# Minibinder variants against PTS cellobiose transporter subunit IIA

The target was the bacterial PTS cellobiose transporter subunit IIA.

Target sequence: MSKVERLSEVAMKIITCAGLAKSNYLLALEDAKKGNMEEAHKKLQEGSDVFSEAHHIHASALSDEMKQLEPQVTLLLVHAEDQLMNAETIKILVQELMEIHQPQ

Starting binder sequence: NSIEVVMKFIPVLRFLLDAQRRGSKLTAEEREALVRRIDEISAEWERAARENDEDFDRRRGVL

Modelled complex:
Amino acid sequence: MSKVERLSEVAMKIITCAGLAKSNYLLALEDAKKGNMEEAHKKLQEGSDVFSEAHHIHASALSDEMKQLEPQVTLLLVHAEDQLMNAETIKILVQELMEIHQPQ
Amino acid sequence: NSIEVVMKFIPVLRFLLDAQRRGSKLTAEEREALVRRIDEISAEWERAARENDEDFDRRRGVL
Repeated sequence: MSKVERLSEVAMKIITCAGLAKSNYLLALEDAKKGNMEEAHKKLQEGSDVFSEAHHIHASALSDEMKQLEPQVTLLLVHAEDQLMNAETIKILVQELMEIHQPQ
Repeated sequence: NSIEVVMKFIPVLRFLLDAQRRGSKLTAEEREALVRRIDEISAEWERAARENDEDFDRRRGVL
């Protein structure tokens, strides 16, 4: 497997995990809007766990690339970083929106 | 905040892209420094994420 192919597979894994995290956050918001707060918080946690996996894969991929004689950055890996920022932003917004829907 | 911490990977990516454009090999010292920087960002993110989650839980009355 070429270096470009390996980096692309890693980037796609990060993108997939970031997407799963976002999906869980949005589903958590759906549950919160219906008043299903326990399920909402469970989905929020599930999304956070998947995001943490994506973050560690990303950090490890960068670290492994630094150990190479000729380190490379692909466009897809840059896109994976964008997806991590997007997922984190969505989590924070979902948390705020869940707070608005939370009974006092 | 945790978003700002994730963004700290952007300068690392920019540095690598610039080195790649120049066709320059990184020195062993540069590689070690970048590995340390990546580890620092990751640890900082874990702290920021934990603090965000704790604040959220506190505001909703769980902790």

Nothing was measured in the laboratory; all structures and binding effects are computational predictions.

## Helix 2 and the connecting loop

The first design made the swaps N52Y/R60N in the starting binder, and predicted binding was essentially unchanged. Both lay in helix 2, where an amide became an aromatic ring and a positive charge became an amide. Neither version could be placed reliably on the target, and the starting sequence remained the baseline.

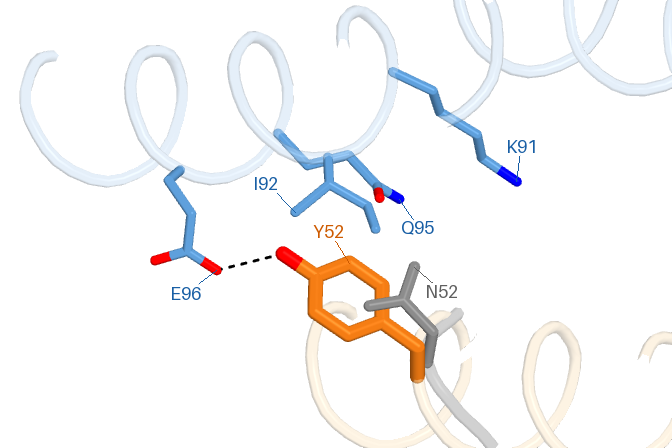
N52Y near target K91, I92, Q95 and E96, with the old side chain in gray, the new one in orange and target residues in blue. These views use one predicted model apiece and draw its polar contacts as dashes; the text counts only contacts that most of the models share.

L26M/R31L reduced predicted binding. This design put a flexible methionine in the binder's loop and replaced a charged helix 2 residue with a hydrophobic one. With no dependable model of either complex, contacts could not explain the loss, and neither swap could be singled out. Both were dropped.

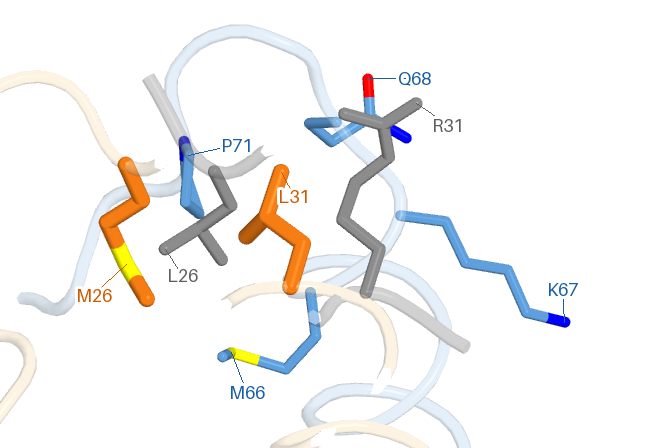
L26M/R31L beside target M66, K67, Q68 and P71.

With E46T, predicted binding stayed about the same. The swap exchanged an acidic side chain on helix 2 for a short, neutral one. The binder's placement was still uncertain, so the result said little about local chemistry, and E46 was retained.

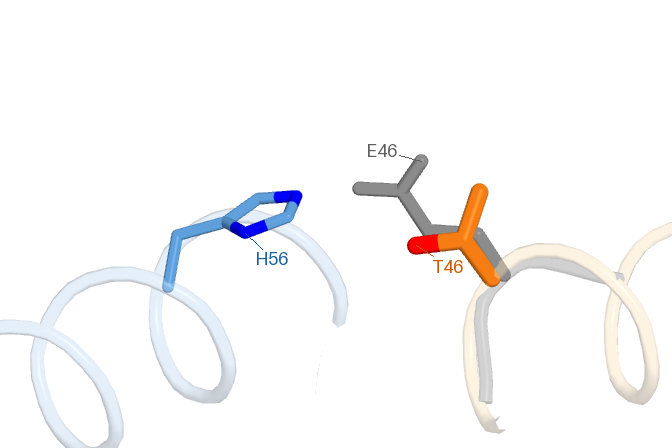
E46T next to target H56.

## Around target M85 and M66

I10M, in helix 1, improved predicted binding and became the baseline. The binder now had a credible position on the target, with its M10 lying against target E81 and M85. Methionine is longer than isoleucine and unbranched, so it may have reached this surface more easily or suited the helix better. There were no reliable earlier contacts for comparison.

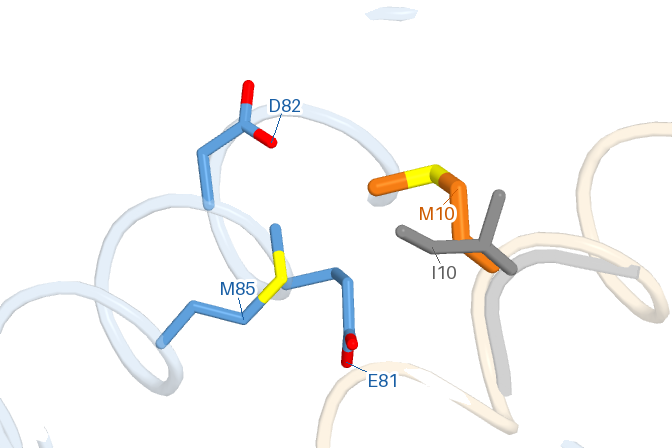
I10M with target E81, D82 and M85.

Further along helix 1, L16W made no appreciable difference to predicted binding. The leucine already touched target M66, P71 and V73. Tryptophan kept these partners and extended to target L62, E65 and Q72, while binder L26 gained contact with target M66. Covering more surface was evidently not enough here, and L16 stayed.

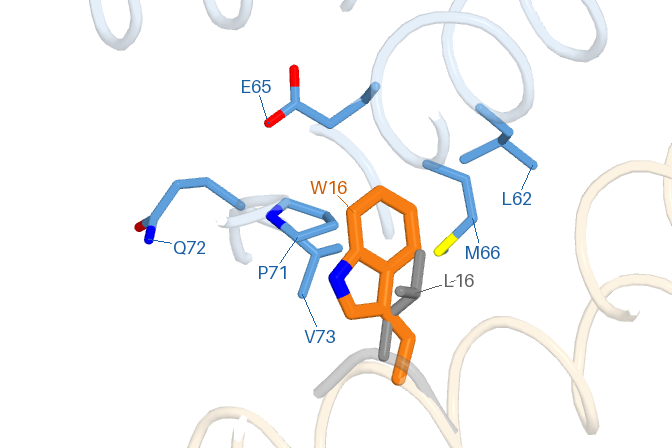
L16W among target L62, E65, M66, P71, Q72 and V73.

Predicted binding was greatly improved by L34G in helix 2, and the swap was carried forward. The leucine had rested against target M66, which glycine only grazed. However, binder F15 and L26 now reached that methionine, and binder L16 reached target E65. Glycine usually destabilizes a helix, but removing the side chain may have let the neighbors settle more closely around target M66.

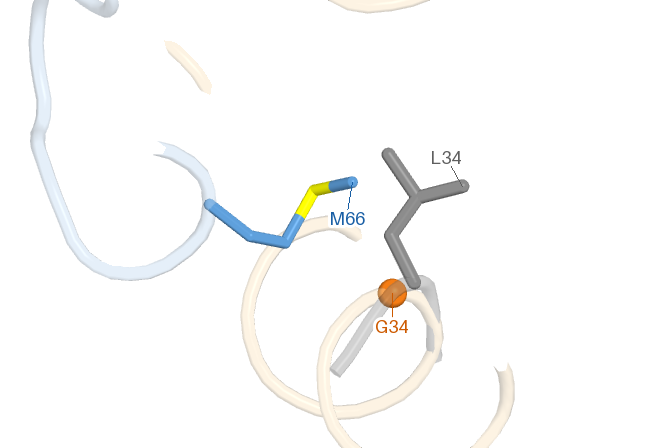
L34G beside target M66.

## The two ends of helix 2

F56Y left predicted binding roughly unchanged and was not kept. Near the binder's C-terminus, phenylalanine had contacted target H41, L44 and Q95. Tyrosine stayed against H41 and Q95 and formed a hydrogen bond to H41, but lost L44. The polar gain and the hydrophobic loss may have offset each other.

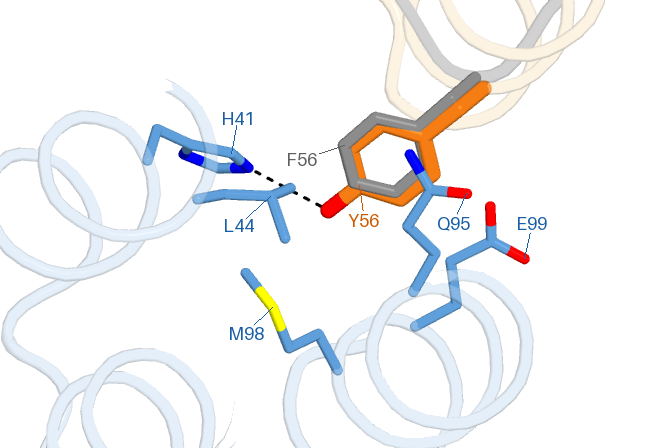
F56Y with target H41, L44, Q95, M98 and E99.

At the other end of the helix, R31V reduced predicted binding, so R31 remained. Arginine had stretched along target M66, K67 and Q68, whereas valine fell short of Q68. Nearby, binder L26 lost its main-chain hydrogen bond with target L69, binder L16 lost target P71, and binder K25 moved from target E70 to L69. A short, branched side chain seemed to support the pairing of the binder and target loops less well.

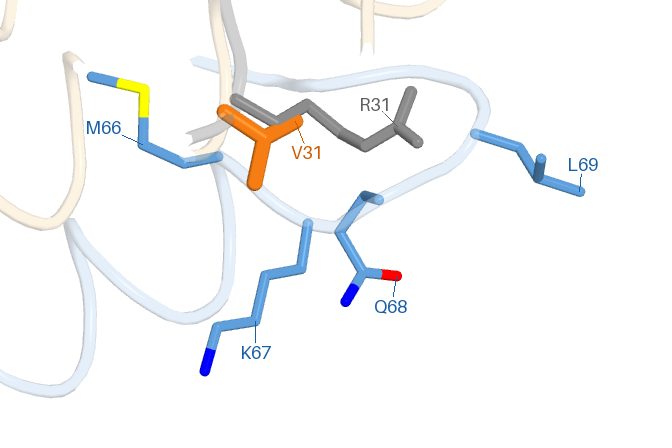
R31V alongside target M66, K67, Q68 and L69.

A large reduction in predicted binding followed F56L, which was discarded. Where the ring had sat against target H41, L44 and Q95, leucine only brushed L44 and Q95. Binder D53 also lost its salt bridge to target K91 and its hydrogen bond to target Q95. The ring probably helped seat this end of the helix, holding nearby polar groups within reach of their partners.

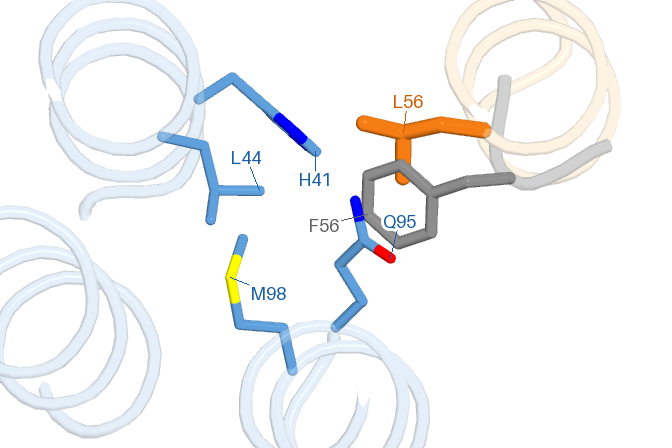
F56L facing target H41, L44, Q95 and M98.

## Along helix 1

The F9T design had reduced predicted binding and was set aside. Phenylalanine had contacted target H55, H58 and L62; threonine lost H55 but hydrogen-bonded to target E81. Neighboring contacts shifted too: binder V6 moved from target L84 to E88, binder L13 moved from target L62 to V73, and binder M10 traded packing against target E81 for a backbone hydrogen bond. The new polar contacts apparently did not make up for the ring.

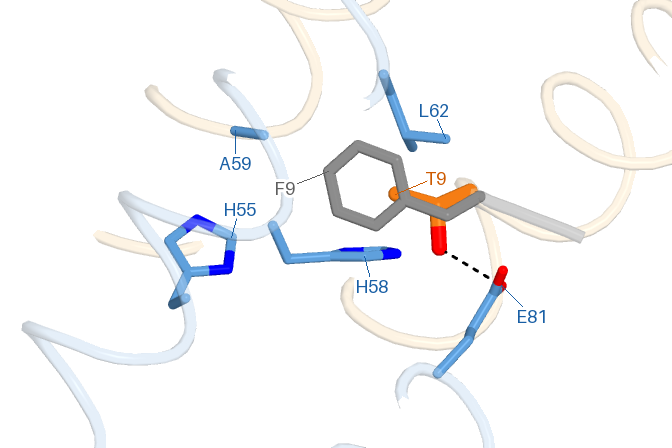
F9T among target H55, H58, A59, L62 and E81.

Predicted binding was about level after Q20D, and Q20 was retained. Both side chains touched target Q72 and hydrogen-bonded to the backbone of target V73. Aspartate and binder A19 added contact with target P71. Binder L13 exchanged target L62 for V73 and V78, while binder L16 lost target V73. Preserving the hydrogen bond may have mattered more than length or charge.

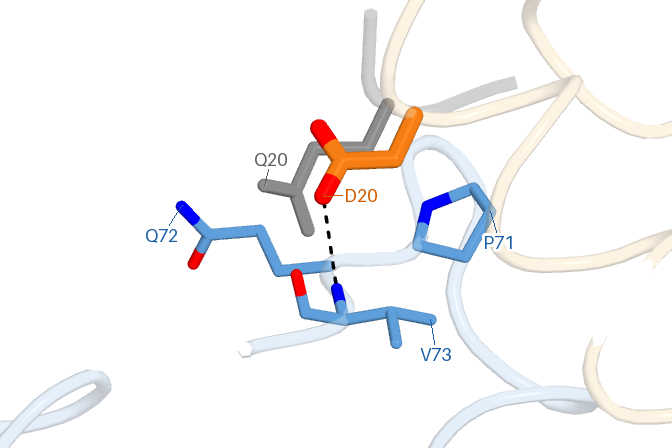
Q20D beside target P71, Q72 and V73.

F9V reduced predicted binding, leaving the baseline as it was. Valine touched only target E81, giving up the ring's contacts with target H55, H58 and L62, although binder K25 gained target L69. Since polar threonine and nonpolar valine both fell short, the likely problem was their small, branched shape.

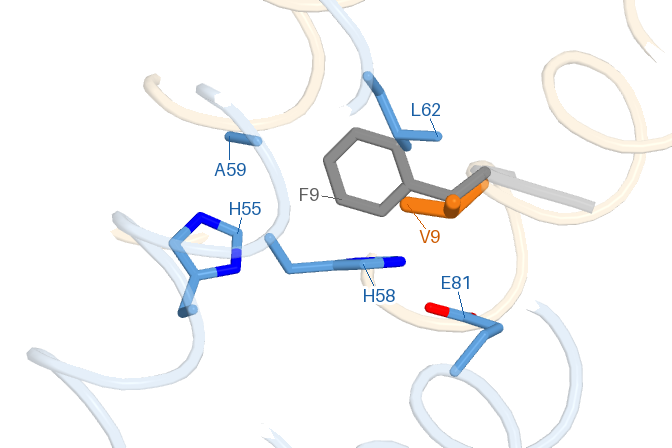
F9V with target H55, H58, A59, L62 and E81.

## The target's acidic stretch and histidines

The paired swaps M10R/W45Y greatly improved predicted binding, and both entered the baseline. On helix 1, methionine had lain against target E81 and M85. Arginine instead formed salt bridges with target E81 and D82, a natural match for its positive charge, and its backbone hydrogen-bonded to E81.

On helix 2, tyrosine preserved tryptophan's contacts with target F51 and H55 and its hydrogen bond to target E88. It lost target S52 but also nestled against E88. Elsewhere, binder L13 gained target V73 and V78, and binder V6 lost target L84. The charge pairing was a plausible contributor, but neither swap was tested alone, so the credit could not be divided.

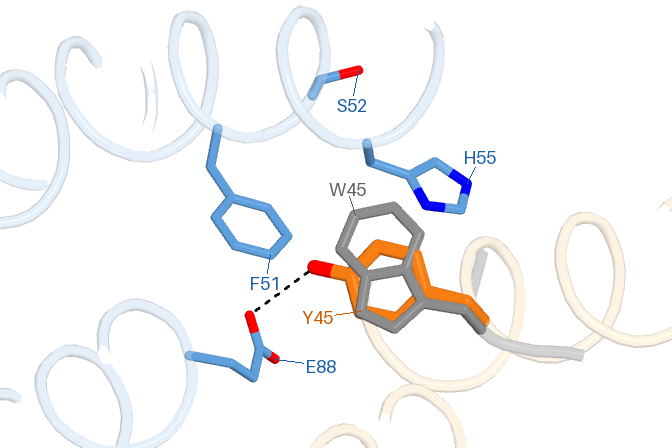
W45Y with target F51, S52, H55 and E88.

R60V, near the end of helix 2, left predicted binding much as it was. Arginine had touched and hydrogen-bonded to target H41. Valine instead met target E99 and Q102, with its backbone hydrogen-bonded to Q102. Binder D57 took over the bond to target H41, and binder F56 traded target H41 and E99 for M98. These rearrangements appeared to balance out, and R60 stayed.

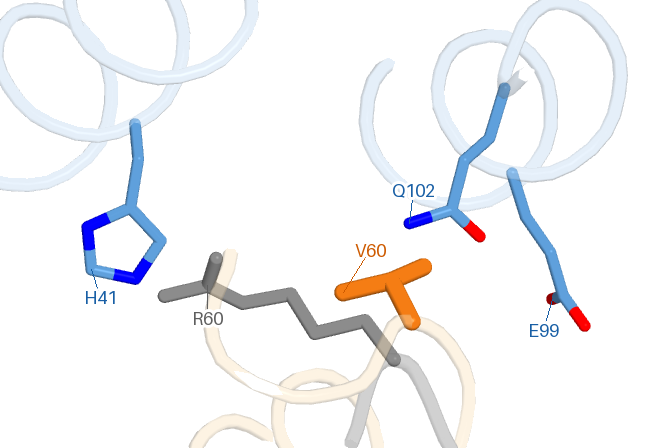
R60V near target H41, E99 and Q102.

Predicted binding was reduced with Y45R, which was not adopted. Arginine touched target H55 and hydrogen-bonded to it, but lacked tyrosine's contacts with target F51 and E88. Binder F56 also lost target E99. No salt bridge to E88 appeared despite the opposite charges, suggesting that this site suited a ring with a polar group better than a flexible cation.

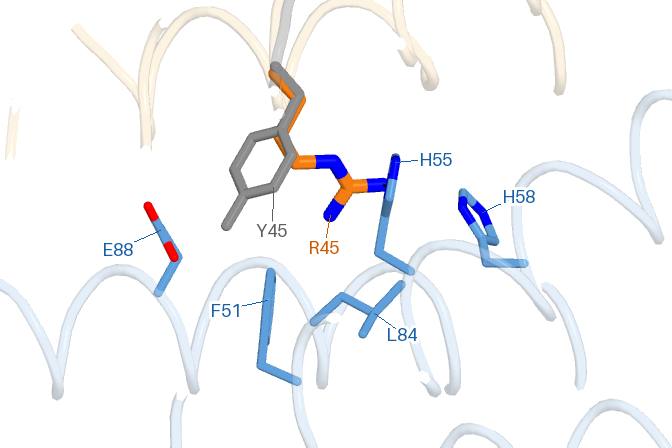
Y45R among target F51, H55, H58, L84 and E88.

## From the target's K67 to its C-terminal helix

The R31Q design showed no real change in predicted binding, so the baseline kept R31. Arginine had run along target M66, K67 and Q68; glutamine lay against K67 and hydrogen-bonded to the backbone of K67 and Q68. Those bonds may have compensated for the smaller contact surface, something the valine side chain tried earlier could not do.

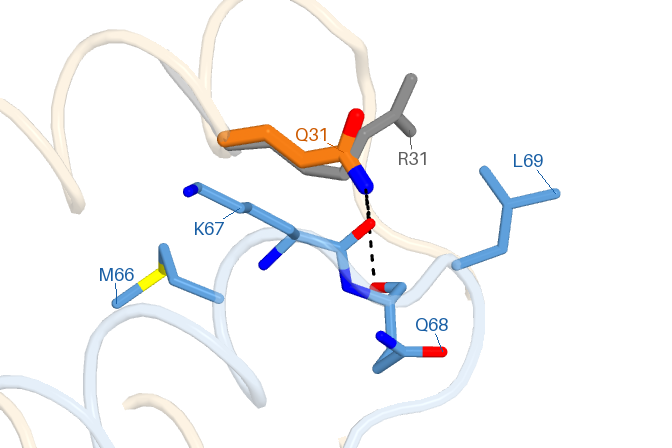
R31Q alongside target M66, K67, Q68 and L69.

Y45I sharply reduced predicted binding and was dropped. Isoleucine reached only target H55, losing tyrosine's contacts with target F51 and E88, including the hydrogen bond to E88. Arginine had lost the same partners at a smaller cost, perhaps because it could hydrogen-bond to target H55, whereas isoleucine offered no polar substitute.

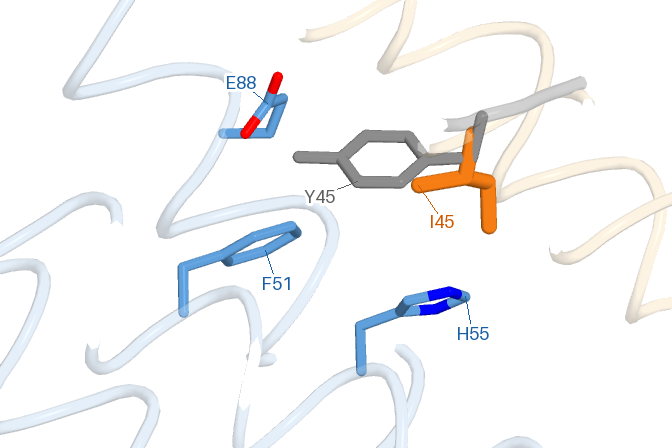
Y45I facing target F51, H55 and E88.

At the start of helix 1, I3R left predicted binding effectively unchanged. Isoleucine had contacted target E88, T89 and I92. Arginine kept only T89 but added a hydrogen bond to it, while binder F56 gained target M98. The position seemed to tolerate trading some packing for a polar contact, and I3 was retained.

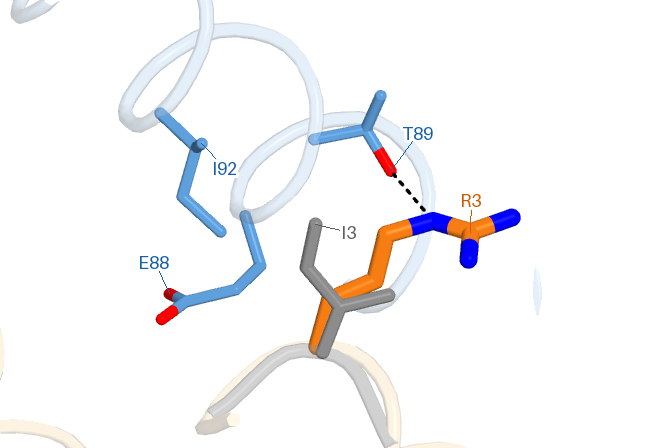
I3R beside target E88, T89 and I92.

F56L, now made in the baseline carrying R10 and Y45, again greatly reduced predicted binding. Phenylalanine had contacted target H41, L44, Q95 and E99, while leucine made only glancing contact with Q95 and E99. Further back along helix 2, binder S42 lost its hydrogen bond to target H55, and binder Y45 lost both its packing and its hydrogen bond with target E88. As before, the ring appeared to support contacts beyond its own.

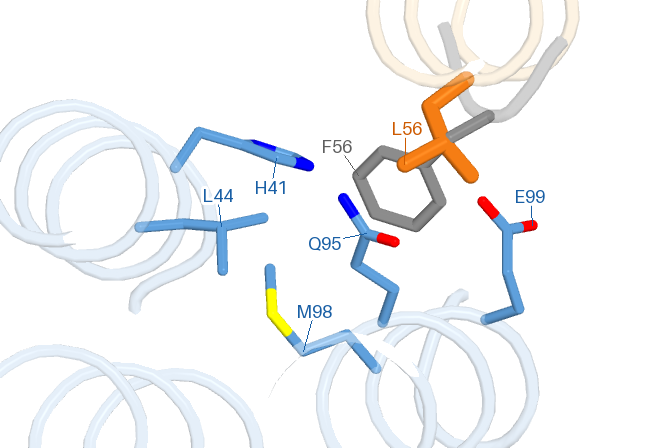
F56L with target H41, L44, Q95, M98 and E99.

## The whole interface

The best design overall was the one produced by M10R/W45Y. It differed from the start by I10R/L34G/W45Y, with greatly improved predicted binding and a confidently modelled interface.

Final binder sequence: NSIEVVMKFRPVLRFLLDAQRRGSKLTAEEREAGVRRIDEISAEYERAARENDEDFDRRRGVL

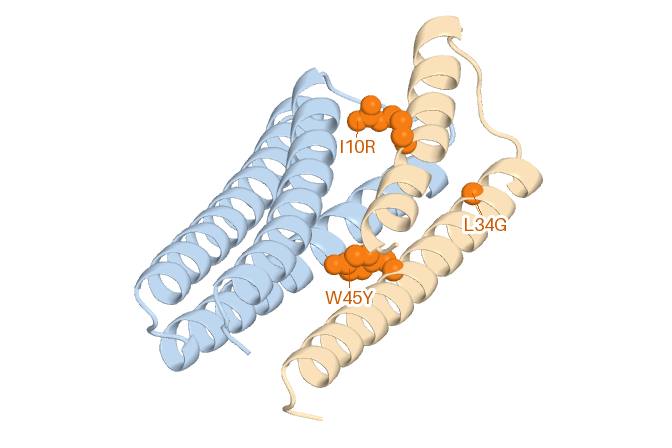
The final complex, with the target in pale blue, the binder in pale orange and side chains that differ from the start as orange spheres.

The predictions favored aromatic side chains at binder positions 9, 45 and 56. F9 covered target H55, H58, A59 and L62, and Y45 joined target F51 and H55 while hydrogen-bonding to E88. F56 lay against target H41, L44, Q95 and E99, and tyrosine served about as well there. Around target M66, the predictions favored a minimal residue at position 34, with hydrophobic binder residues F15, L16, L26, V35 and I38 surrounding the methionine.

Among polar contacts, they favored arginine at position 10 opposite target E81 and D82, at least together with Y45, and a long polar side chain, arginine or glutamine, at 31. Binder positions 3, 16, 20 and 60 tolerated the swaps tried without benefiting. The choices to avoid, by these predictions, were valine at 31 and the replacement of an interface ring: threonine or valine at 9, arginine at 45, and above all isoleucine at 45 or leucine at 56.